A nanobody against a Streptomyces STAS domain-containing protein

The target was a STAS domain-containing protein from an unclassified Streptomyces: MSAHVLVTYGSRQAVAQVTGELDIATAPRIRQALIGAVHRHGRVIIDLGRLEFCDCAGLSALIAAQNTARVHGTALAIRNIPPPLTRLLRCISHTLPIELPPRDVVPAHGLRVGSR

The starting nanobody, numbered sequentially like the target, was: QVQLVESGGGVVQPGRSLRLSCAASGSTSSITEMGWYRQAPGKQRELVASIRVGDGSTNYADSVKGRFTISRDNSKNTMYLQMNSLKPEDTAVYYCYAIAPYRISEEDALFIMYWGQGTQVTVSS

The predicted pose of the binder on its target:
Amino acid sequence: MSAHVLVTYGSRQAVAQVTGELDIATAPRIRQALIGAVHRHGRVIIDLGRLEFCDCAGLSALIAAQNTARVHGTALAIRNIPPPLTRLLRCISHTLPIELPPRDVVPAHGLRVGSR
Amino acid sequence: QVQLVESGGGVVQPGRSLRLSCAASGSTSSITEMGWYRQAPGKQRELVASIRVGDGSTNYADSVKGRFTISRDNSKNTMYLQMNSLKPEDTAVYYCYAIAPYRISEEDALFIMYWGQGTQVTVSS
Repeated sequence: MSAHVLVTYGSRQAVAQVTGELDIATAPRIRQALIGAVHRHGRVIIDLGRLEFCDCAGLSALIAAQNTARVHGTALAIRNIPPPLTRLLRCISHTLPIELPPRDVVPAHGLRVGSR
Repeated sequence: QVQLVESGGGVVQPGRSLRLSCAASGSTSSITEMGWYRQAPGKQRELVASIRVGDGSTNYADSVKGRFTISRDNSKNTMYLQMNSLKPEDTAVYYCYAIAPYRISEEDALFIMYWGQGTQVTVSS
């Protein structure tokens, strides 16, 4: 079980790429890395294209980063939502009135739109 | 639930202009930002230009400042990228994006990037 965040800081945005399994074991460390990026840049993109697993603790870490960004005044957005997160959101939408993202936000390696 | 469709790409000679369009549909009233990324062969997708829905503030990559202009029309469902003085280095697939909240609960949301299909821009002699 492993997960890590690679944060690349550019002039226009920071990109935080999350790789591996975001779960109860890894969520505290990943959350802190995301919050660190939020404090260091006015615009943070969380890239989940290489996320292999996500449970409720993982989802809570993403929510915490979003809430921190809102309070701090940082623009934060998620790209490349992967099947593990899509499955989790579908589960909670059946118990809550939450609308799921459309299929075109399901992750693709390197944004599949340009490949066949 | 935001769908984006790009148009306006093509093949042009250096120094010429193109105008890209991005039509948004679906739950468009919640969009907080729209913009353009591009991806050249073998390179990572990079931010080209963005426009914030609320205050209309814009942002541009240094490589396109002064040449490209992002705008939205009054309907706020269509965004444009006017690309002037095109260079071979501008050759890429251009992707429209929009950022909008996906509500998890009454108090929590994730802000998600929605992408268009991409439109090819090729600048060559």

All structures and outcomes below were predicted by computation, and none was measured in the laboratory.

The first design made the swap F111N in the binder's CDR3. Phe111 lay against the target's Gln66 and formed a backbone-to-backbone hydrogen bond with its Ile78. The swap was predicted to be tolerated, with no real change, and the starting sequence remained the working design. Asn111 kept both interactions and added hydrogen bonds involving the target's Gln66 and Leu76 backbone, which suggested that the ring was dispensable.

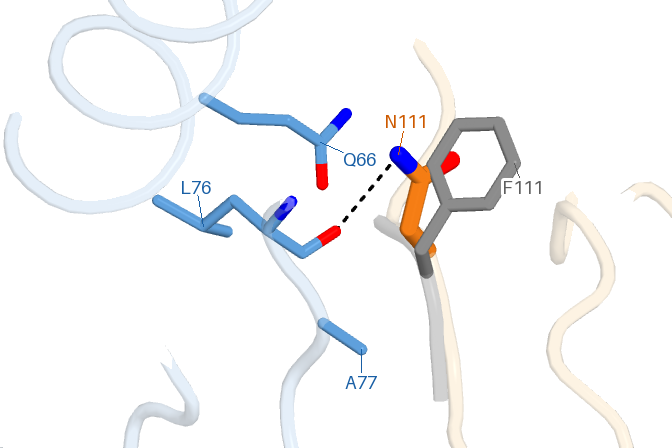
F111N, with the old side chain in gray, the new one in orange and the target's Gln66, Leu76 and Ala77 in blue. Only one of the repeated predictions is pictured each time, with dashes for its possible hydrogen bonds; a bond that most other predictions lack is treated as absent in the text.

E33D and I104L were tried together. Glu33, in CDR1, formed a salt bridge with the target's Arg43, while Ile104, in CDR3, touched its helical Ile63. The calculation strongly disfavored the pair and gave no reliable complex. A shorter acid may have fallen short of the arginine, or leucine's different branching may have fitted badly; neither swap was tested alone.

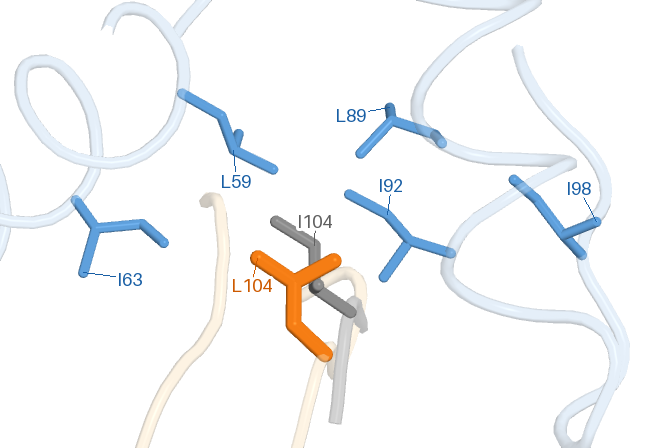
I104L near the target's Leu59, Ile63, Leu89, Ile92 and Ile98.

Another design combined Y102Q and Y114G, both in CDR3. Tyr102 rested on the target's Leu89, Ile98, Glu99 and Leu100, and Tyr114 on its Pro102. This combination was predicted to be severely damaging. The binder could not be placed with any certainty, plausibly because it had lost two rings that covered largely nonpolar surface.

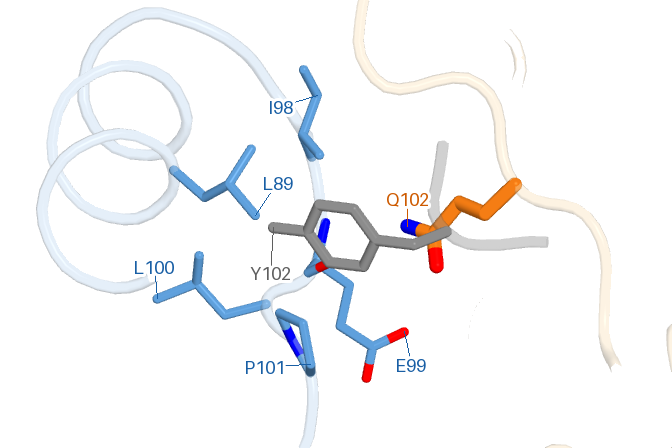
Y102Q, overlaid on the earlier pose, beside the target's Leu89 and Ile98 through Pro101.

Next, E106A was paired with F111Y in CDR3. Glu106 had no lasting contact with the target, whereas Phe111 met the target's Gln66 and Ile78. The calculation favored the pair, which became the working design. Ala106 also stayed clear of the target, and Tyr111 kept the old interactions while adding a backbone hydrogen bond with Gln66. That bond may have helped, but so might the removal of a charge from the loop.

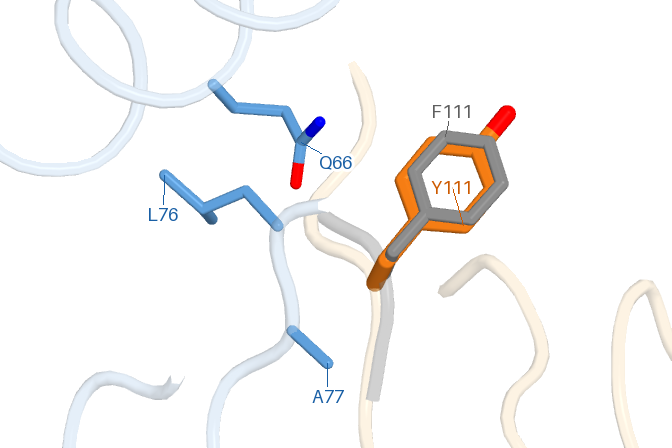
F111Y beside the target's Gln66, Leu76 and Ala77.

L110F altered a CDR3 leucine that nestled among the target's Leu62, Ile63 and Ile78. The swap was predicted to be highly damaging. Phe110 kept those partners and also reached the target's Leu59, but the binder's Tyr111 lost its hydrogen bond with Gln66. The ring was probably too bulky for this hydrophobic site and displaced the adjoining loop.

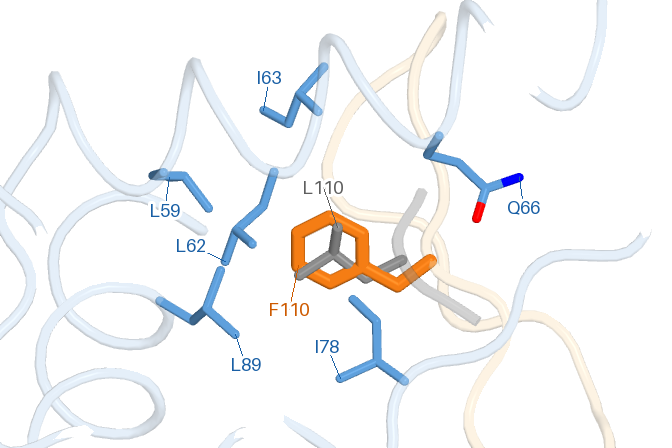
L110F among the target's Leu59, Leu62, Ile63, Gln66, Ile78 and Leu89.

S105G removed the side chain of a CDR3 serine with no regular partner on the target. The calculation was indifferent to it, and the working design kept serine. Gly105 only grazed the target's Ile98, so this position seemed to contribute little with either residue.

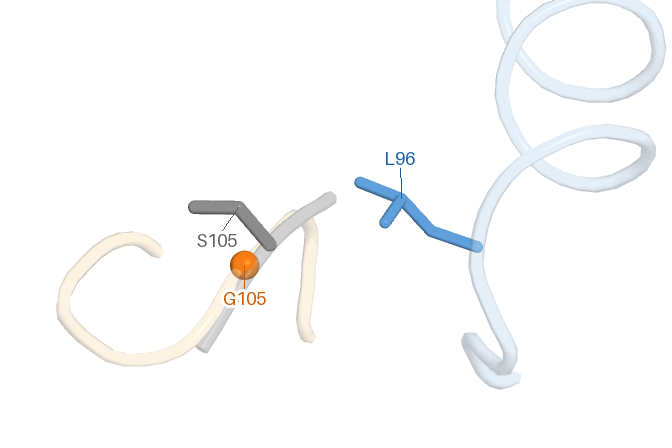
S105G near the target's Leu96.

Y111E put an acid in place of the binder's tyrosine, which lay against the target's Gln66 and made backbone hydrogen bonds with it and Ile78. The swap was predicted to be tolerated but brought no gain, so it was not kept. Glu111 preserved these interactions and touched the target's Ala77. Reliance on the backbone would explain why such different side chains could serve here.

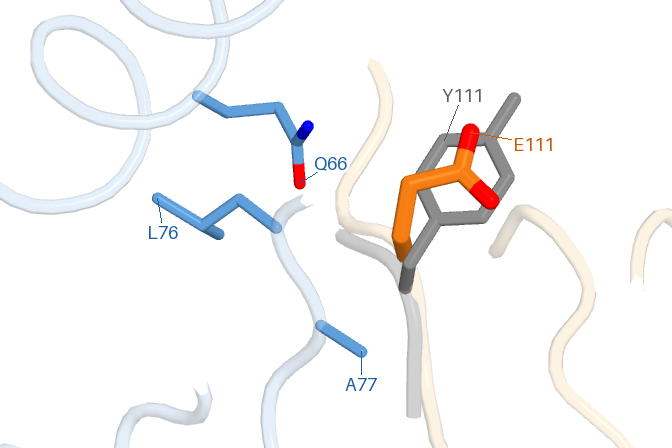
Y111E beside the target's Gln66, Leu76 and Ala77.

A109D and I112Y came together in CDR3. Ala109 brushed the target's Gln66, and Ile112 sat against its Ile78 and Ile81. The pair was heavily disfavored by the calculation. With no dependable structure to inspect, either a charge near the target's helix or a large ring crowding its isoleucines could have been responsible.

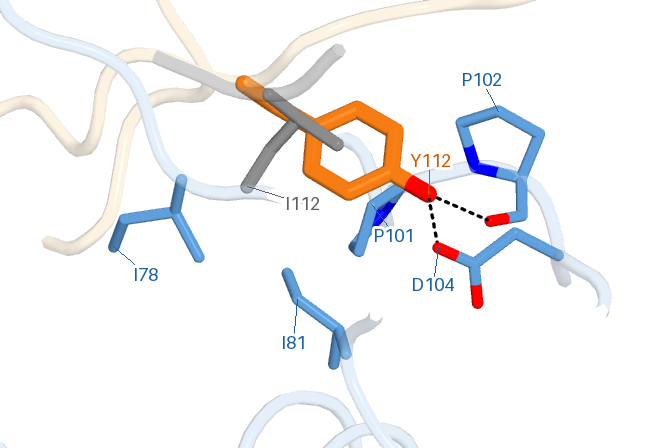
I112Y near the target's Ile78, Ile81, Pro101, Pro102 and Asp104.

I112T changed the same binder isoleucine by itself, at its site against the target's Ile78 and Ile81. It was predicted to be very damaging, and no convincing complex emerged. Threonine is branched like isoleucine but smaller and polar, so the site probably needed a well-fitting hydrocarbon side chain.

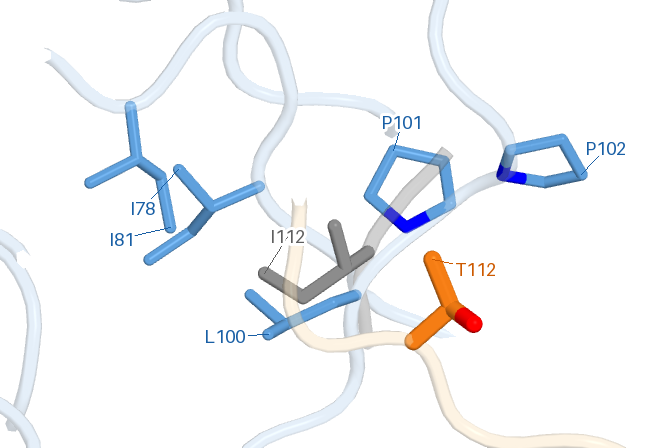
I112T near the target's Ile78, Ile81, Leu100, Pro101 and Pro102.

D108G replaced a CDR3 aspartate that touched the target's Ile63 and hydrogen-bonded to its Asn67. The calculation disfavored this design. Gly108 made neither contact, and the binder's Tyr111 lost its hydrogen bond with the target's Gln66. The loop had probably lost a support against the helix.

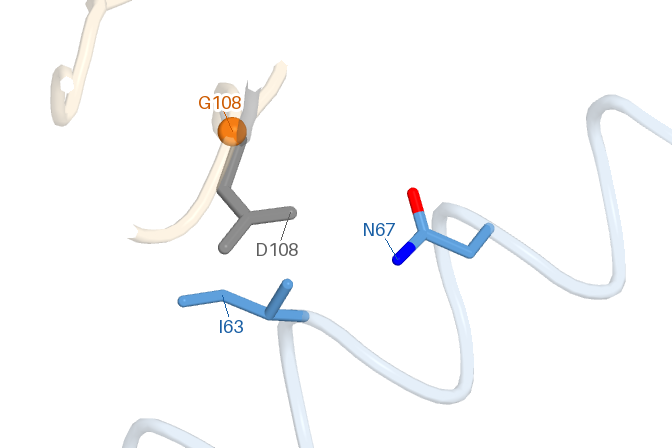
D108G beside the target's Ile63 and Asn67.

D108K reversed the charge of that aspartate, again next to the target's Ile63 and Asn67. This too was predicted to be damaging. Lys108 still touched Ile63 but made no bond to Asn67, and the binder moved, drawing its Leu110 away from the target's Leu62 and Ile63. Both replacements suggested that a short hydrogen-bond acceptor suited this pose.

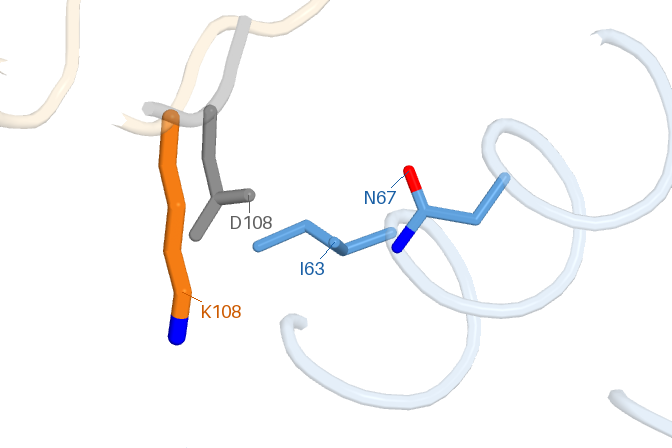
D108K beside the target's Ile63 and Asn67.

P101L exchanged a CDR3 proline that had no persistent contact with the target. The calculation came out strongly against it and could not settle on a bound arrangement. Contacts did not explain this, but the rigid proline may have shaped the loop and positioned the binder's neighboring Tyr102.

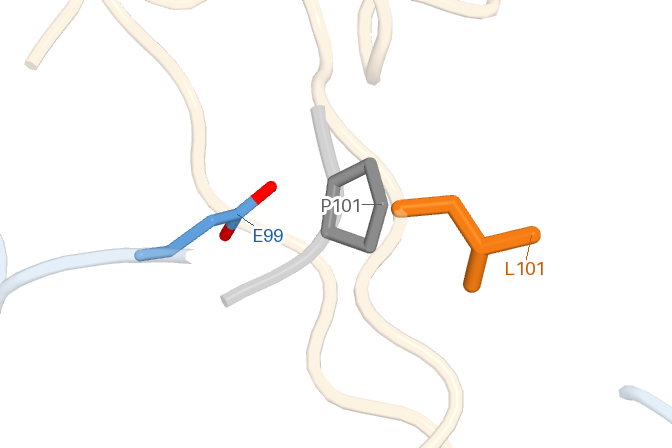
P101L, overlaid on the earlier pose, near the target's Glu99.

I99S changed a CDR3 isoleucine that leaned on Ala77, in a strand of the target. The design was predicted to be badly damaged by the swap. Ser99 scarcely reached Ala77, and the binder sat differently. A small polar residue probably left a gap over the alanine that isoleucine had filled.

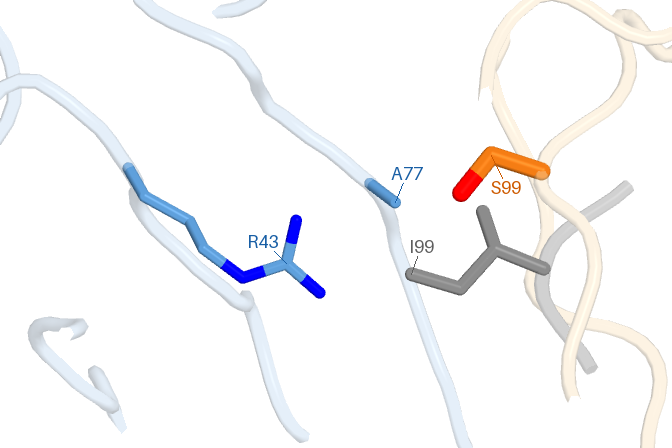
I99S near the target's Arg43 and Ala77.

M113E introduced an acid into CDR3 where methionine lay along the target's Arg79 and shared a backbone hydrogen bond with its Ile78. The swap was predicted to be advantageous and entered the working design. Glu113 kept the backbone bond and formed a salt bridge with Arg79. As the binder repositioned, its framework Tyr37 hydrogen-bonded to that arginine and its Trp115 came against it. Matching the arginine's positive charge was the likely benefit.

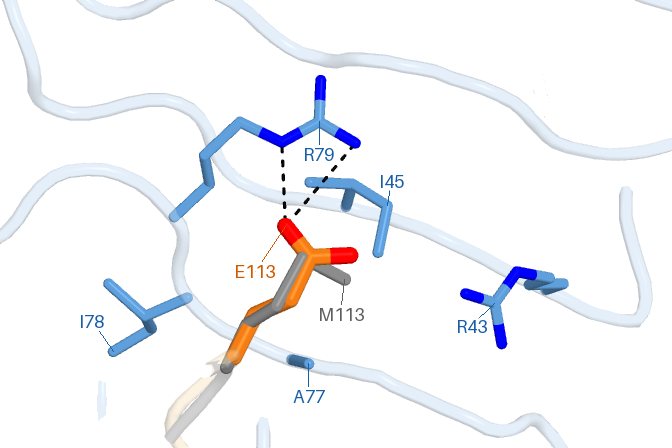
M113E, with the old binder overlaid on the new pose, near the target's Arg43, Ile45, Ala77, Ile78 and Arg79.

Y111N brought asparagine to the binder position where tyrosine touched the target's Gln66 and Ala77 and made backbone hydrogen bonds with Gln66 and Ile78. The calculation favored it, and it was carried forward. Asn111 retained these interactions and hydrogen-bonded to the backbone of the target's Leu76. The binder moved again, its Ile104 reaching the target's Leu59 and its Asp108 releasing Asn67. Asparagine had made the same Leu76 bond in the first design without a gain, so its value probably depended on the swaps adopted since.

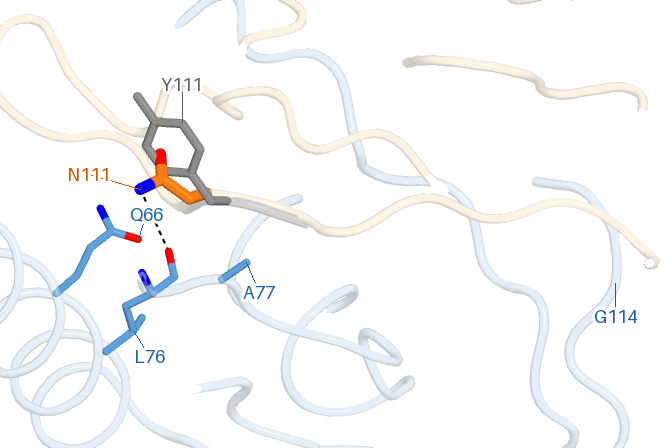
Y111N near the target's Gln66, Leu76, Ala77 and Gly114.

That design was the best overall and was predicted to be far better than the start. It carried E106A, F111N and M113E: QVQLVESGGGVVQPGRSLRLSCAASGSTSSITEMGWYRQAPGKQRELVASIRVGDGSTNYADSVKGRFTISRDNSKNTMYLQMNSLKPEDTAVYYCYAIAPYRISAEDALNIEYWGQGTQVTVSS

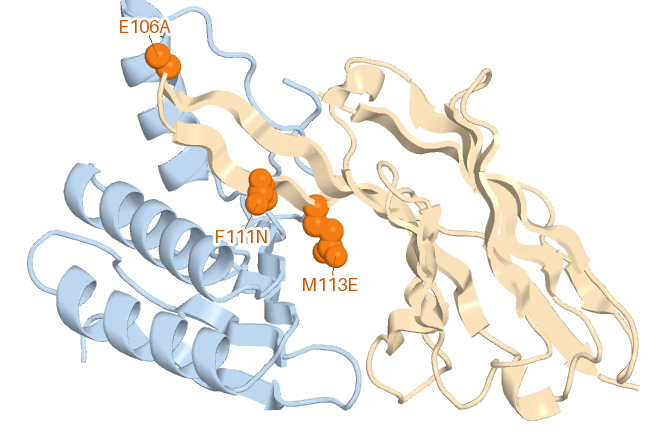
The final complex, with the target in pale blue, the binder in pale orange and the changed side chains as orange spheres.

For this target, the predictions favored a CDR3 that paired its backbone with the Ile78 strand through binder positions 111 and 113. Position 111 accepted varied side chains, with asparagine preferred in the final setting, while 113 did better with glutamate facing the target's Arg79. The binder's Glu33 and Asp62 likewise met the target's Arg43 and Arg12 with opposite charges, although their contributions were not isolated.

The calculations also favored keeping closely fitting aliphatic side chains on the binder: Ile99 over the target's Ala77, Leu110 against its Leu59 and Ile78, and Ile112 against its Ile78 and Ile81. The binder's Tyr102 and Ile104 covered the hydrophobic patch around the target's Leu89, but were only changed in paired swaps. On the binder, the predictions argued against small polar residues at 99 or 112, a bulky ring at 110, glycine or lysine in place of Asp108, and leucine in place of Pro101.